The target was a DUF2190 family protein from Phascolarctobacterium faecium: MLFRRQGENLDYVCTEDVVRGDIIVINDVIGIAATSASTGDLIAVYMEGVFALPKGEEELKQGKKVYYDKTTKKITATAPAAAAALSEAEEPAVLAEDDKVLAGIVWEDAASSAGKVFVKIN

The starting binder was an antibody Fv: VH: EVQLLESGGGLVQPGGSLRLSCAASGFTFSDYNMSWVRQAPGKGLEWVSSIITIGDETYYADSVKGRFTISRDNSKNTLYLQMNSLRAEDTAVYYCARYSPDYYNPIGGMDVWGQGTTVTVSS VL: QAVLTQPASLSASPGASASLTCTLRSGINVGLKPIYWYQQKPGSPPQYLLRYEDEEDKQQGSGVPSRFSGSKDASANAGILLISGLQSEDEADYYCMINHGLALVFGGGTKLTVL

The predicted pose of the binder on its target:
Amino acid sequence: MLFRRQGENLDYVCTEDVVRGDIIVINDVIGIAATSASTGDLIAVYMEGVFALPKGEEELKQGKKVYYDKTTKKITATAPAAAAALSEAEEPAVLAEDDKVLAGIVWEDAASSAGKVFVKIN
Amino acid sequence: EVQLLESGGGLVQPGGSLRLSCAASGFTFSDYNMSWVRQAPGKGLEWVSSIITIGDETYYADSVKGRFTISRDNSKNTLYLQMNSLRAEDTAVYYCARYSPDYYNPIGGMDVWGQGTTVTVSS
Amino acid sequence: QAVLTQPASLSASPGASASLTCTLRSGINVGLKPIYWYQQKPGSPPQYLLRYEDEEDKQQGSGVPSRFSGSKDASANAGILLISGLQSEDEADYYCMINHGLALVFGGGTKLTVL
């Protein structure tokens, strides 16, 4: 059978304590904790939908592609530094693993002063 | 109207087997996670097992793990509990319950319950 | 030590309020656990009352009167079910429930008597 799930959420065993609405990074994607939970708890993680996520001082316009920065824990329009771009540098030095994970697109404008932005994830 | 109707309970000897059924109606069964909860005579509620909407993820209480199997047939709107290697402590009323539609939460409130079916394990 | 502890019984007068507690085992933080509450009357299946995580994340069960409400007492590590304006029909057993690891766990239940 090719069809397995609708894919709107993921069953996830928490590796740390989470609060409802926290961004969870699962390998190359983000999800949103559907509920608060302790380490070891099974919860639903939203893999689709529009969520209010933290942002820095950037102005973000509707439709802009955005990323989650694991270091700042905020949404940014700054794209990951591609490993291919690093091949033009002299050395394949570990320029710190890119801390950005694709988050989605901006759902409605967020001013530079806004602390959050609505993002349609994935 | 949303209904859950359990059947298949009865008297069995220790070591025996039973299969419980829960017929669902009045809602889109395939959209809901489901559970079995039991209650021994004069005792409190004990969660037994849960199953996710397409039947590919199942969870069990330690007390029944390896002996009980939860399953569902979405084409028949029916939830099942296969109970093997039954013990006296499995004697209880078994309730079928539907999880709240709080949007794909695999564990949440159980907002609809059946009337229960009685299982008695006695030598 | 039980994961959830509820007092076995509680009595209160009609029109008064009852505060039912659900204490979590040491090492489990009530602040990180949505608390679910159920009512069960003799001879009947349980009925879902509500879920409480915090004031921004709570859910009333369908048809459950607003006089039923949830809260938490962080200093006691406990969930609380408050029933105000008690009526004779509120006499029932009350169970709390949480998720714990891959499992769901019920408390032992509190028998509420309305006298």
């Amino acid at each position: 059978m090719l069809f397995r799930r609708q894919g709107e959420n993921l069953d996830y065993v928490c590796t740390e304590d989470v609060v409802r609405g926290d961004i969870i990074v699962i390998n190359d994607v983000i999800g949103i904790a559907a509920t608060s939970a302790s380490t070891g708890d099974l919860i639903a993680v939203y893999m689709e939908g529009v969520f209010a996520l933290p942002k820095g001082e950037e102005e973000l316009k509707q439709g802009k592609k955005v990323y989650y920065d694991k270091t700042t824990k905020k949404i940014t329009a700054t794209a990951p530094a591609a490993a291919a771009a690093l091949s033009e540098a002299e050395e394949p030095a570990v320029l710190a693993e890119d801390d950005k994970v694709l988050a989605g697109i901006v759902w409605e404008d967020a001013a530079s002063s806004a602390g959050k932005v609505f993002v349609k994830i994935n | 109207e949303v209904q859950l109707l359990e059947s298949g309970g009865g008297l069995v000897q220790p070591g025996g087997s039973l299969r419980l059924s829960c017929a669902a109606s009045g809602f889109t069964f395939s959209d809901y996670n489901m559970s079995w909860v039991r209650q021994a005579p004069g005792k409190g509620l004990e969660w037994v097992s849960s199953i996710i909407t397409i039947g590919d993820e199942t969870y069990y209480a330690d007390s029944v793990k390896g002996r009980f199997t939860i399953s569902r047939d979405n084409s028949k709107n029916t939830l099942y509990l296969q109970m093997n290697s039954l013990r006296a402590e499995d004697t209880a009323v078994y309730y079928c319950a539907r999880y709240s539609p709080d949007y794909y939460n695999p564990i949440g409130g159980m907002d609809v319950w059946g009337q229960g079916t009685t299982v008695t394990v006695s030598s | 030590q039980a994961v959830l502890t509820q007092p076995a019984s509680l009595s209160a007068s009609p029109g008064a309020s009852a505060s039912l507690t659900c204490t979590l085992r040491s090492g489990i933080n009530v602040g990180l656990k949505p608390i679910y509450w159920y009512q069960q009357k003799p001879g009947s299946p349980p009925q879902y009352l509500l879920r409480y995580e915090d004031e921004e994340d709570k859910q009333q069960g369908s048809g459950v009167p607003s006089r039923f409400s949830g809260s938490k007492d962080a200093s006691a590590n406990a969930g609380i079910l408050l029933i105000s304006g008690l009526q004779s029909e509120d006499e029932a057993d009350y169970y709390c429930m949480i998720n714990h690891g891959l499992a769901l766990v019920f408390g032992g239940g509190t028998k509420l008597t309305v006298l």

The site combined a strand surface bearing Val13, Leu42, Ile43 and Ala44 with acidic Asp11 and Asp41, and loops carrying Arg4, Arg5, Arg20, Thr35 and Ser36. Target residues are unprefixed, while H: and L: mark the binder's heavy and light chains, each numbered sequentially. Nothing was measured, and all structures and effects on binding are computed predictions.

## Candidate 1

H:Ile54Pro + L:Asn99Gln replaced an isoleucine lying against Arg4 and Arg5 and an asparagine that grazed Asp41 and Leu42. Predicted affinity increased, making this the running best. Proline kept both arginine contacts, while glutamine, probably through its longer reach, packed against Asp41 and Leu42 and hydrogen-bonded to the Leu42 backbone.

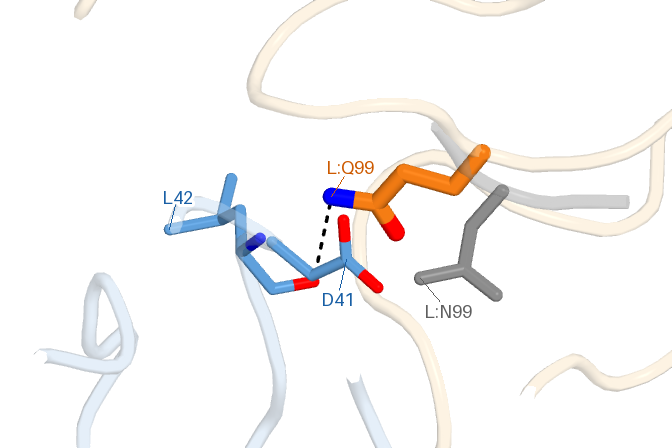
L:Asn99Gln beside Asp41 and Leu42, with the old side chain gray, the new one orange and target residues blue. Throughout, dashed lines are the polar contacts of just the one model drawn; the description keeps to bonds found in a majority of the models.

## Candidate 2

H:Pro106Phe + L:Asp54Tyr altered a proline seated on Asp11, Leu42, Ile43 and Ala44 and an aspartate salt-bridged to Arg20. The calculation strongly disfavored the pair and gave no reliable pose. Crowding of the strands or loss of the charge could be responsible.

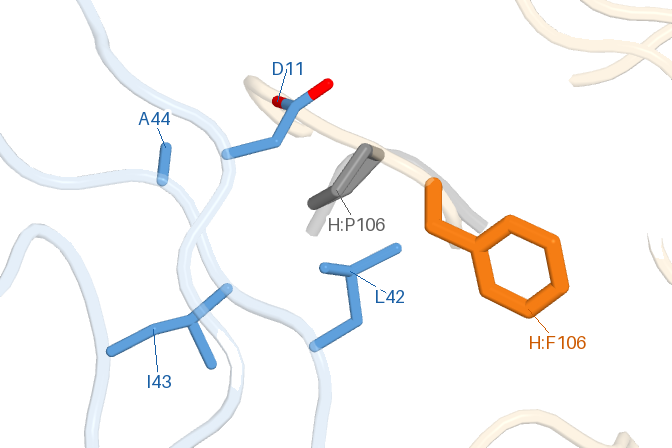
H:Pro106Phe with Asp11, Leu42, Ile43 and Ala44.

## Candidate 3

L:Gly101Met + L:Leu102Phe enlarged a glycine whose backbone bonded to Asp41 and a leucine touching Val13. The candidate was predicted to bind worse. Methionine reached Gly40 and phenylalanine added Leu42, but L:Gln99 lost its packing on Asp41, suggesting that the bulk disturbed CDR-L3.

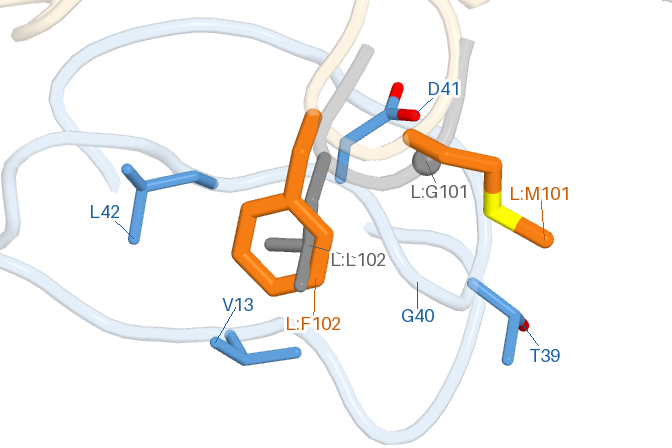
L:Gly101Met + L:Leu102Phe near Val13, Gly40, Asp41 and Leu42.

## Candidate 4

L:Glu53Tyr + L:Asp54Glu changed two CDR-L2 acids paired with Arg20, the first also hydrogen-bonded to Thr35 and Ser36. Predicted affinity decreased sharply, and the binder could not be placed confidently. Losing the well-connected glutamate is a plausible cause, though it was not tested alone.

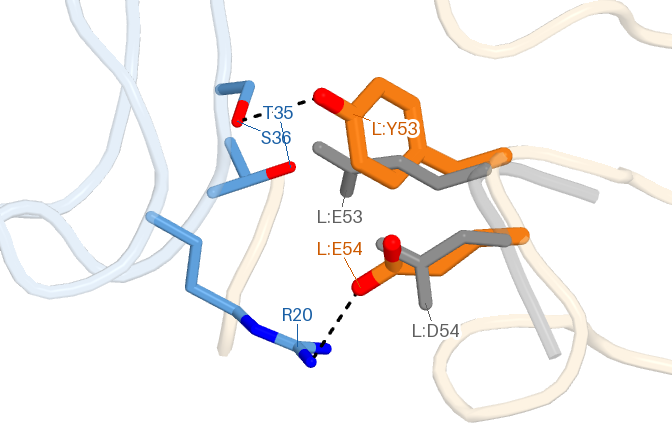
L:Glu53Tyr + L:Asp54Glu with Arg20, Thr35 and Ser36.

## Candidate 5

L:Gln99Asn + L:Leu102Gly shortened the glutamine on Asp41 and Leu42 and removed the side chain on Val13. This was predicted to be severely damaging. No dependable pose emerged, perhaps because CDR-L3 offered too little surface to the strands.

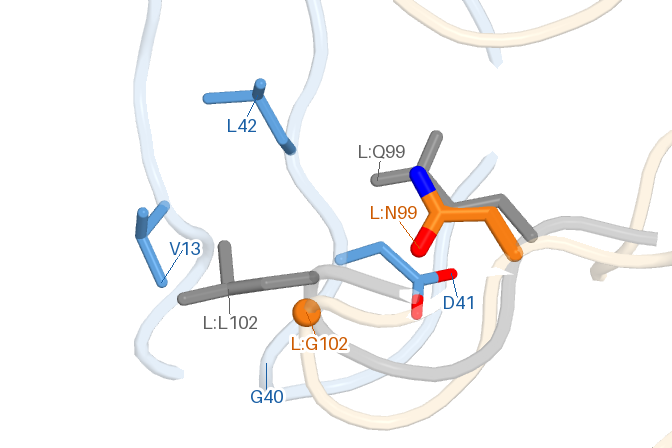
L:Gln99Asn + L:Leu102Gly beside Val13, Gly40, Asp41 and Leu42.

## Candidate 6

L:Asp57Gln + L:Gln99Glu neutralized a salt-bridge partner of Arg20 and put a charge on the residue contacting Asp41 and Leu42. Predicted affinity decreased, and the pose was uncertain. Glutamate cannot donate the amide's hydrogen bond and might be repelled by Asp41.

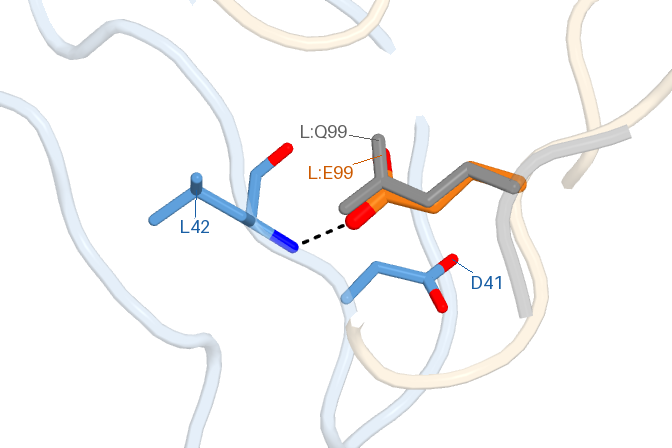
L:Gln99Glu with Asp41 and Leu42.

## Candidate 7

L:Lys33Gly + L:Gly101Asn changed two partners of Asp41, which held it by a salt bridge and a backbone hydrogen bond, respectively. The pair was heavily disfavored by the calculation. No trustworthy pose was found, so loss of the lysine's complementary charge is only a possible explanation.

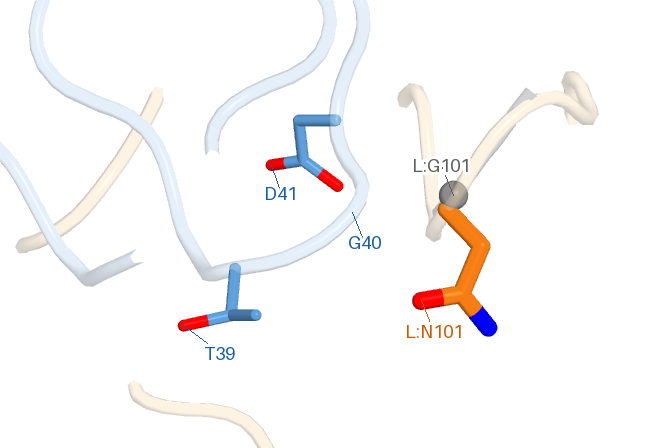
L:Gly101Asn laid onto the earlier design's pose, near Thr39, Gly40 and Asp41.

## Candidate 8

L:Asp57Tyr + L:Gly101Lys replaced an aspartate paired with Arg20 and the glycine bonded to Asp41. The candidate was predicted to bind better and became the running best. Tyrosine lay against Arg20 without the salt bridge, and lysine kept the backbone bond, while H:Asn105 gained packing on Thr35 and L:Leu102 on Leu42. An aromatic ring may suit the arginine's flat cation, and a positive charge may suit the surroundings of Asp41.

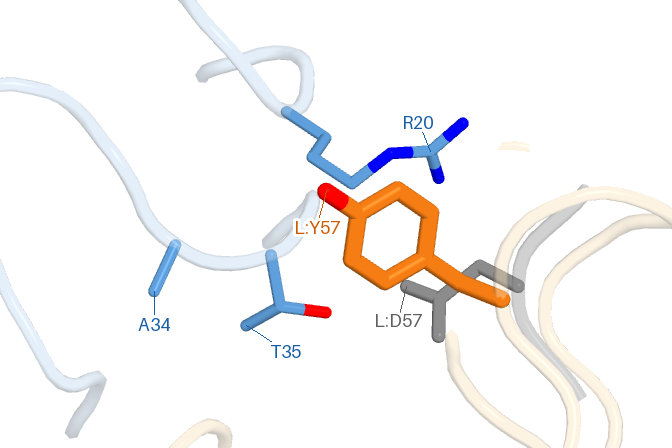
L:Asp57Tyr beside Arg20, Ala34 and Thr35.

## Candidate 9

H:Ile107Leu + L:Leu102Gln exchanged two residues resting on Leu42. The substitutions were predicted to be advantageous and were carried forward. H:Leu107 stayed on Leu42, while L:Gln102 met Val13 and hydrogen-bonded to the Gly40 backbone. Its amide may have helped by satisfying an exposed backbone group, which leucine cannot do.

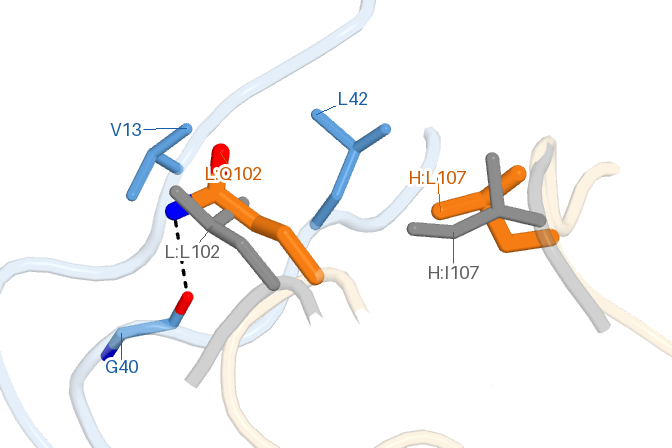
H:Ile107Leu + L:Leu102Gln with Val13, Gly40 and Leu42.

## Candidate 10

H:Pro106Phe + L:Glu53Leu replaced the proline on the strands and the glutamate bonded to Thr35 and Ser36. Predicted affinity decreased. Phenylalanine missed Ala44, H:Tyr104 lost its backbone bond to that residue, and leucine touched Ser36 without hydrogen bonding. Either substitution could therefore have contributed.

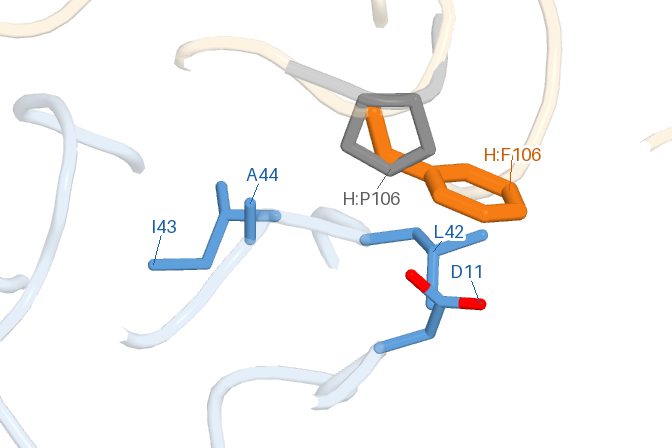
H:Pro106Phe near Asp11, Leu42, Ile43 and Ala44.

## Candidate 11

H:Asp56Asn + H:Asn105Glu altered an aspartate salt-bridged to Arg4 and an asparagine that brushed Thr35, Leu42 and Ala44. The calculation favored this candidate, which became the running best. Glutamate packed against Thr35, but H:Asn56 had no stable contact, and hydrogen bonds from H:Tyr104 to Ala44 and L:Glu53 to Thr35 disappeared. The contacts do not readily explain the gain.

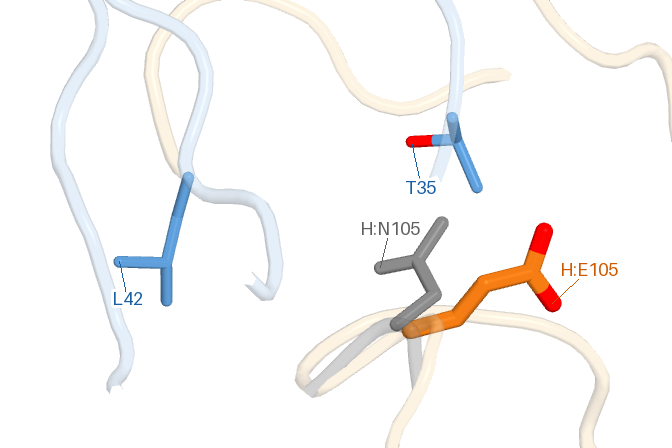
H:Asn105Glu with Thr35 and Leu42.

## Candidate 12

L:Leu32Thr + L:Gln99Asn shortened a leucine that touched Asp17 and shared a backbone bond with Ala37, along with the glutamine on Asp41 and Leu42. Binding was predicted to be much worse. Threonine instead packed on Ala37 and bonded to Ser38. Asparagine kept the Leu42 backbone bond but lost the packing, and L:Gln102 lost its bond to Gly40, suggesting a looser fit of both loops.

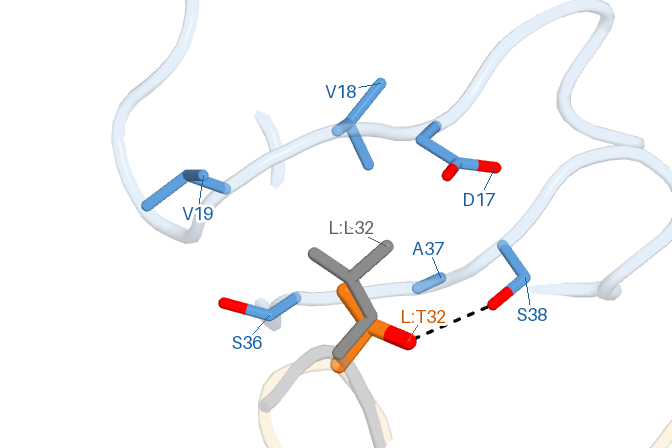
L:Leu32Thr near Asp17, Ala37 and Ser38.

## Candidate 13

L:Arg51Tyr + L:Gln99Tyr replaced a framework arginine scarcely reaching Thr35 and the glutamine on Asp41 and Leu42. Predicted affinity fell steeply, with no reliable placement. A ring may fit poorly where the slender glutamine lay.

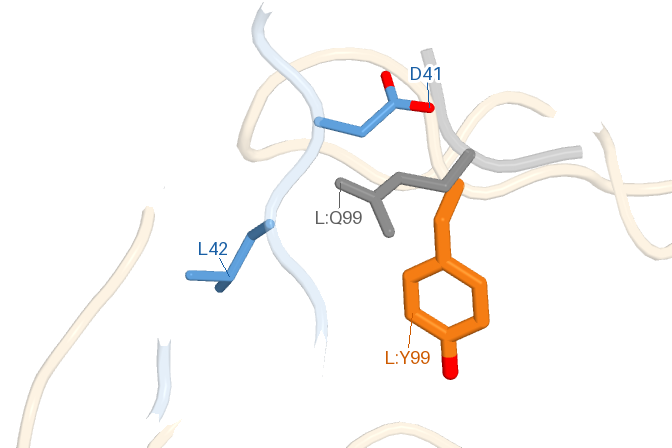
L:Gln99Tyr beside Asp41 and Leu42.

## Candidate 14

L:Gln99Phe + L:Lys101Arg changed the same glutamine and the lysine whose backbone bonded to Asp41. The pair was predicted to be highly damaging. Phenylalanine contacted Asp41 and Ile43 but left Leu42. Although arginine gained Gly40 packing and a backbone bond with Leu42, H:Glu105 lost Thr35 and L:Gln102 its Gly40 bond, perhaps because the larger residues shifted the interface.

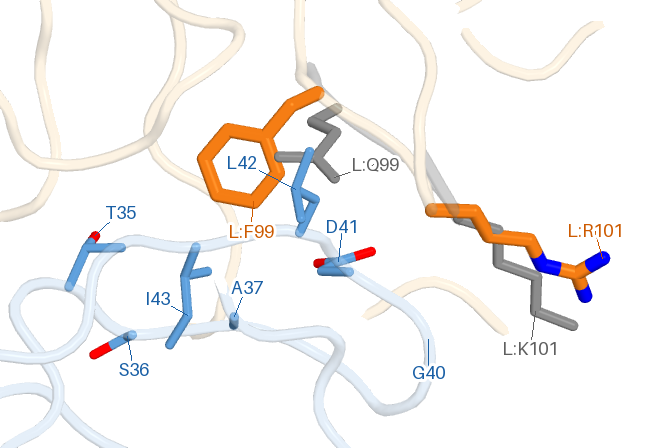
L:Gln99Phe + L:Lys101Arg with Gly40, Asp41, Leu42 and Ile43.

## Candidate 15

H:Pro106Gly + L:Gln102Leu replaced the proline on the strands and the glutamine contacting Val13 and Gly40. The calculation strongly disfavored them. Glycine only skimmed the surface, and leucine moved to Leu42 without the Gly40 bond. Lost packing, a more flexible CDR-H3 and the missing amide may all have mattered.

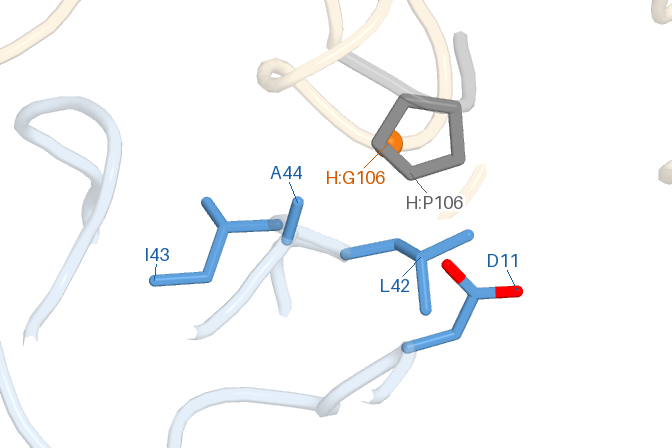
H:Pro106Gly beside Asp11, Leu42, Ile43 and Ala44.

## Candidate 16

H:Pro106Arg + L:Tyr57Trp enlarged that proline and the tyrosine on Arg20. The candidate was predicted to bind worse. Tryptophan stayed on Arg20, and arginine formed a salt bridge with Asp11. Its closeness to positively charged Arg5 and its loss of Ile43 and Ala44 may have outweighed that bridge.

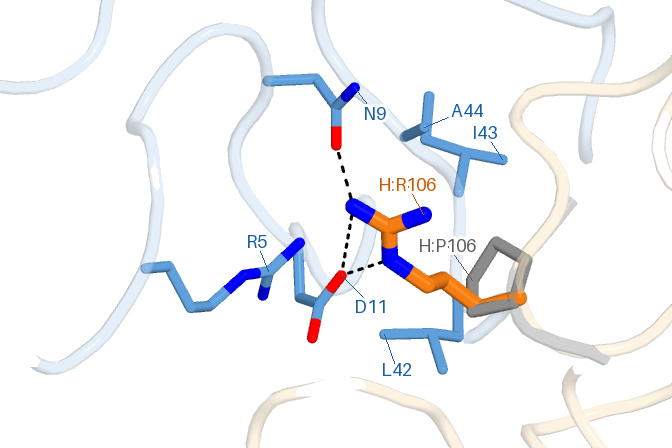
H:Pro106Arg near Arg5, Asp11, Leu42, Ile43 and Ala44.

## The resulting design

Candidate 11 was best overall and was predicted to bind far better than the start, with moderate confidence in its modelled interface. It carried H:Ile54Pro + H:Asp56Asn + H:Asn105Glu + H:Ile107Leu + L:Asp57Tyr + L:Asn99Gln + L:Gly101Lys + L:Leu102Gln.

Its sequence was: VH: EVQLLESGGGLVQPGGSLRLSCAASGFTFSDYNMSWVRQAPGKGLEWVSSIITPGNETYYADSVKGRFTISRDNSKNTLYLQMNSLRAEDTAVYYCARYSPDYYEPLGGMDVWGQGTTVTVSS VL: QAVLTQPASLSASPGASASLTCTLRSGINVGLKPIYWYQQKPGSPPQYLLRYEDEEYKQQGSGVPSRFSGSKDASANAGILLISGLQSEDEADYYCMIQHKQALVFGGGTKLTVL

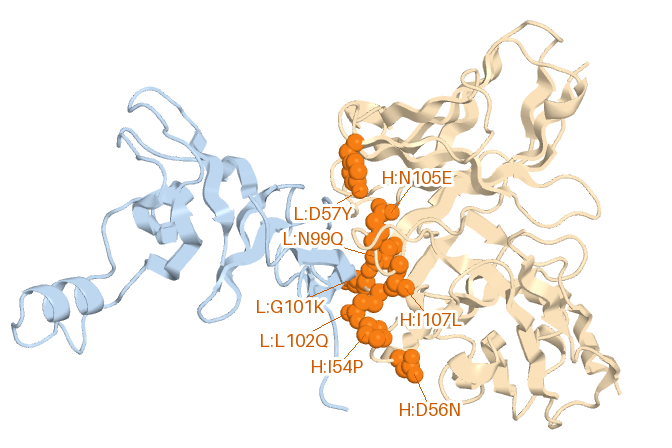
The final complex, with the target pale blue, the binder pale orange and side chains differing from the start as orange spheres.

Because substitutions came in pairs, preferences at single positions remain inferences. The predictions favored compact nonpolar packing around Leu42, supplied by H:Pro106 and H:Leu107, and long neutral amides, L:Gln99 and L:Gln102, reaching the backbone of Leu42 and Gly40. The favored designs met Asp41 with L:Lys33 and the backbone of L:Lys101, and kept L:Leu32 on Asp17. They surrounded Arg20 with aromatic L:Tyr57 and acidic L:Asp54 and L:Glu53, the last also bonding to Ser36.

The salt bridges of H:Asp56 and L:Asp57 appeared dispensable. The predictions argued against glycine or bulky residues in place of H:Pro106, against shorter, acidic or aromatic replacements for L:Gln99, and against removing the charges of L:Lys33, L:Glu53 or L:Asp54.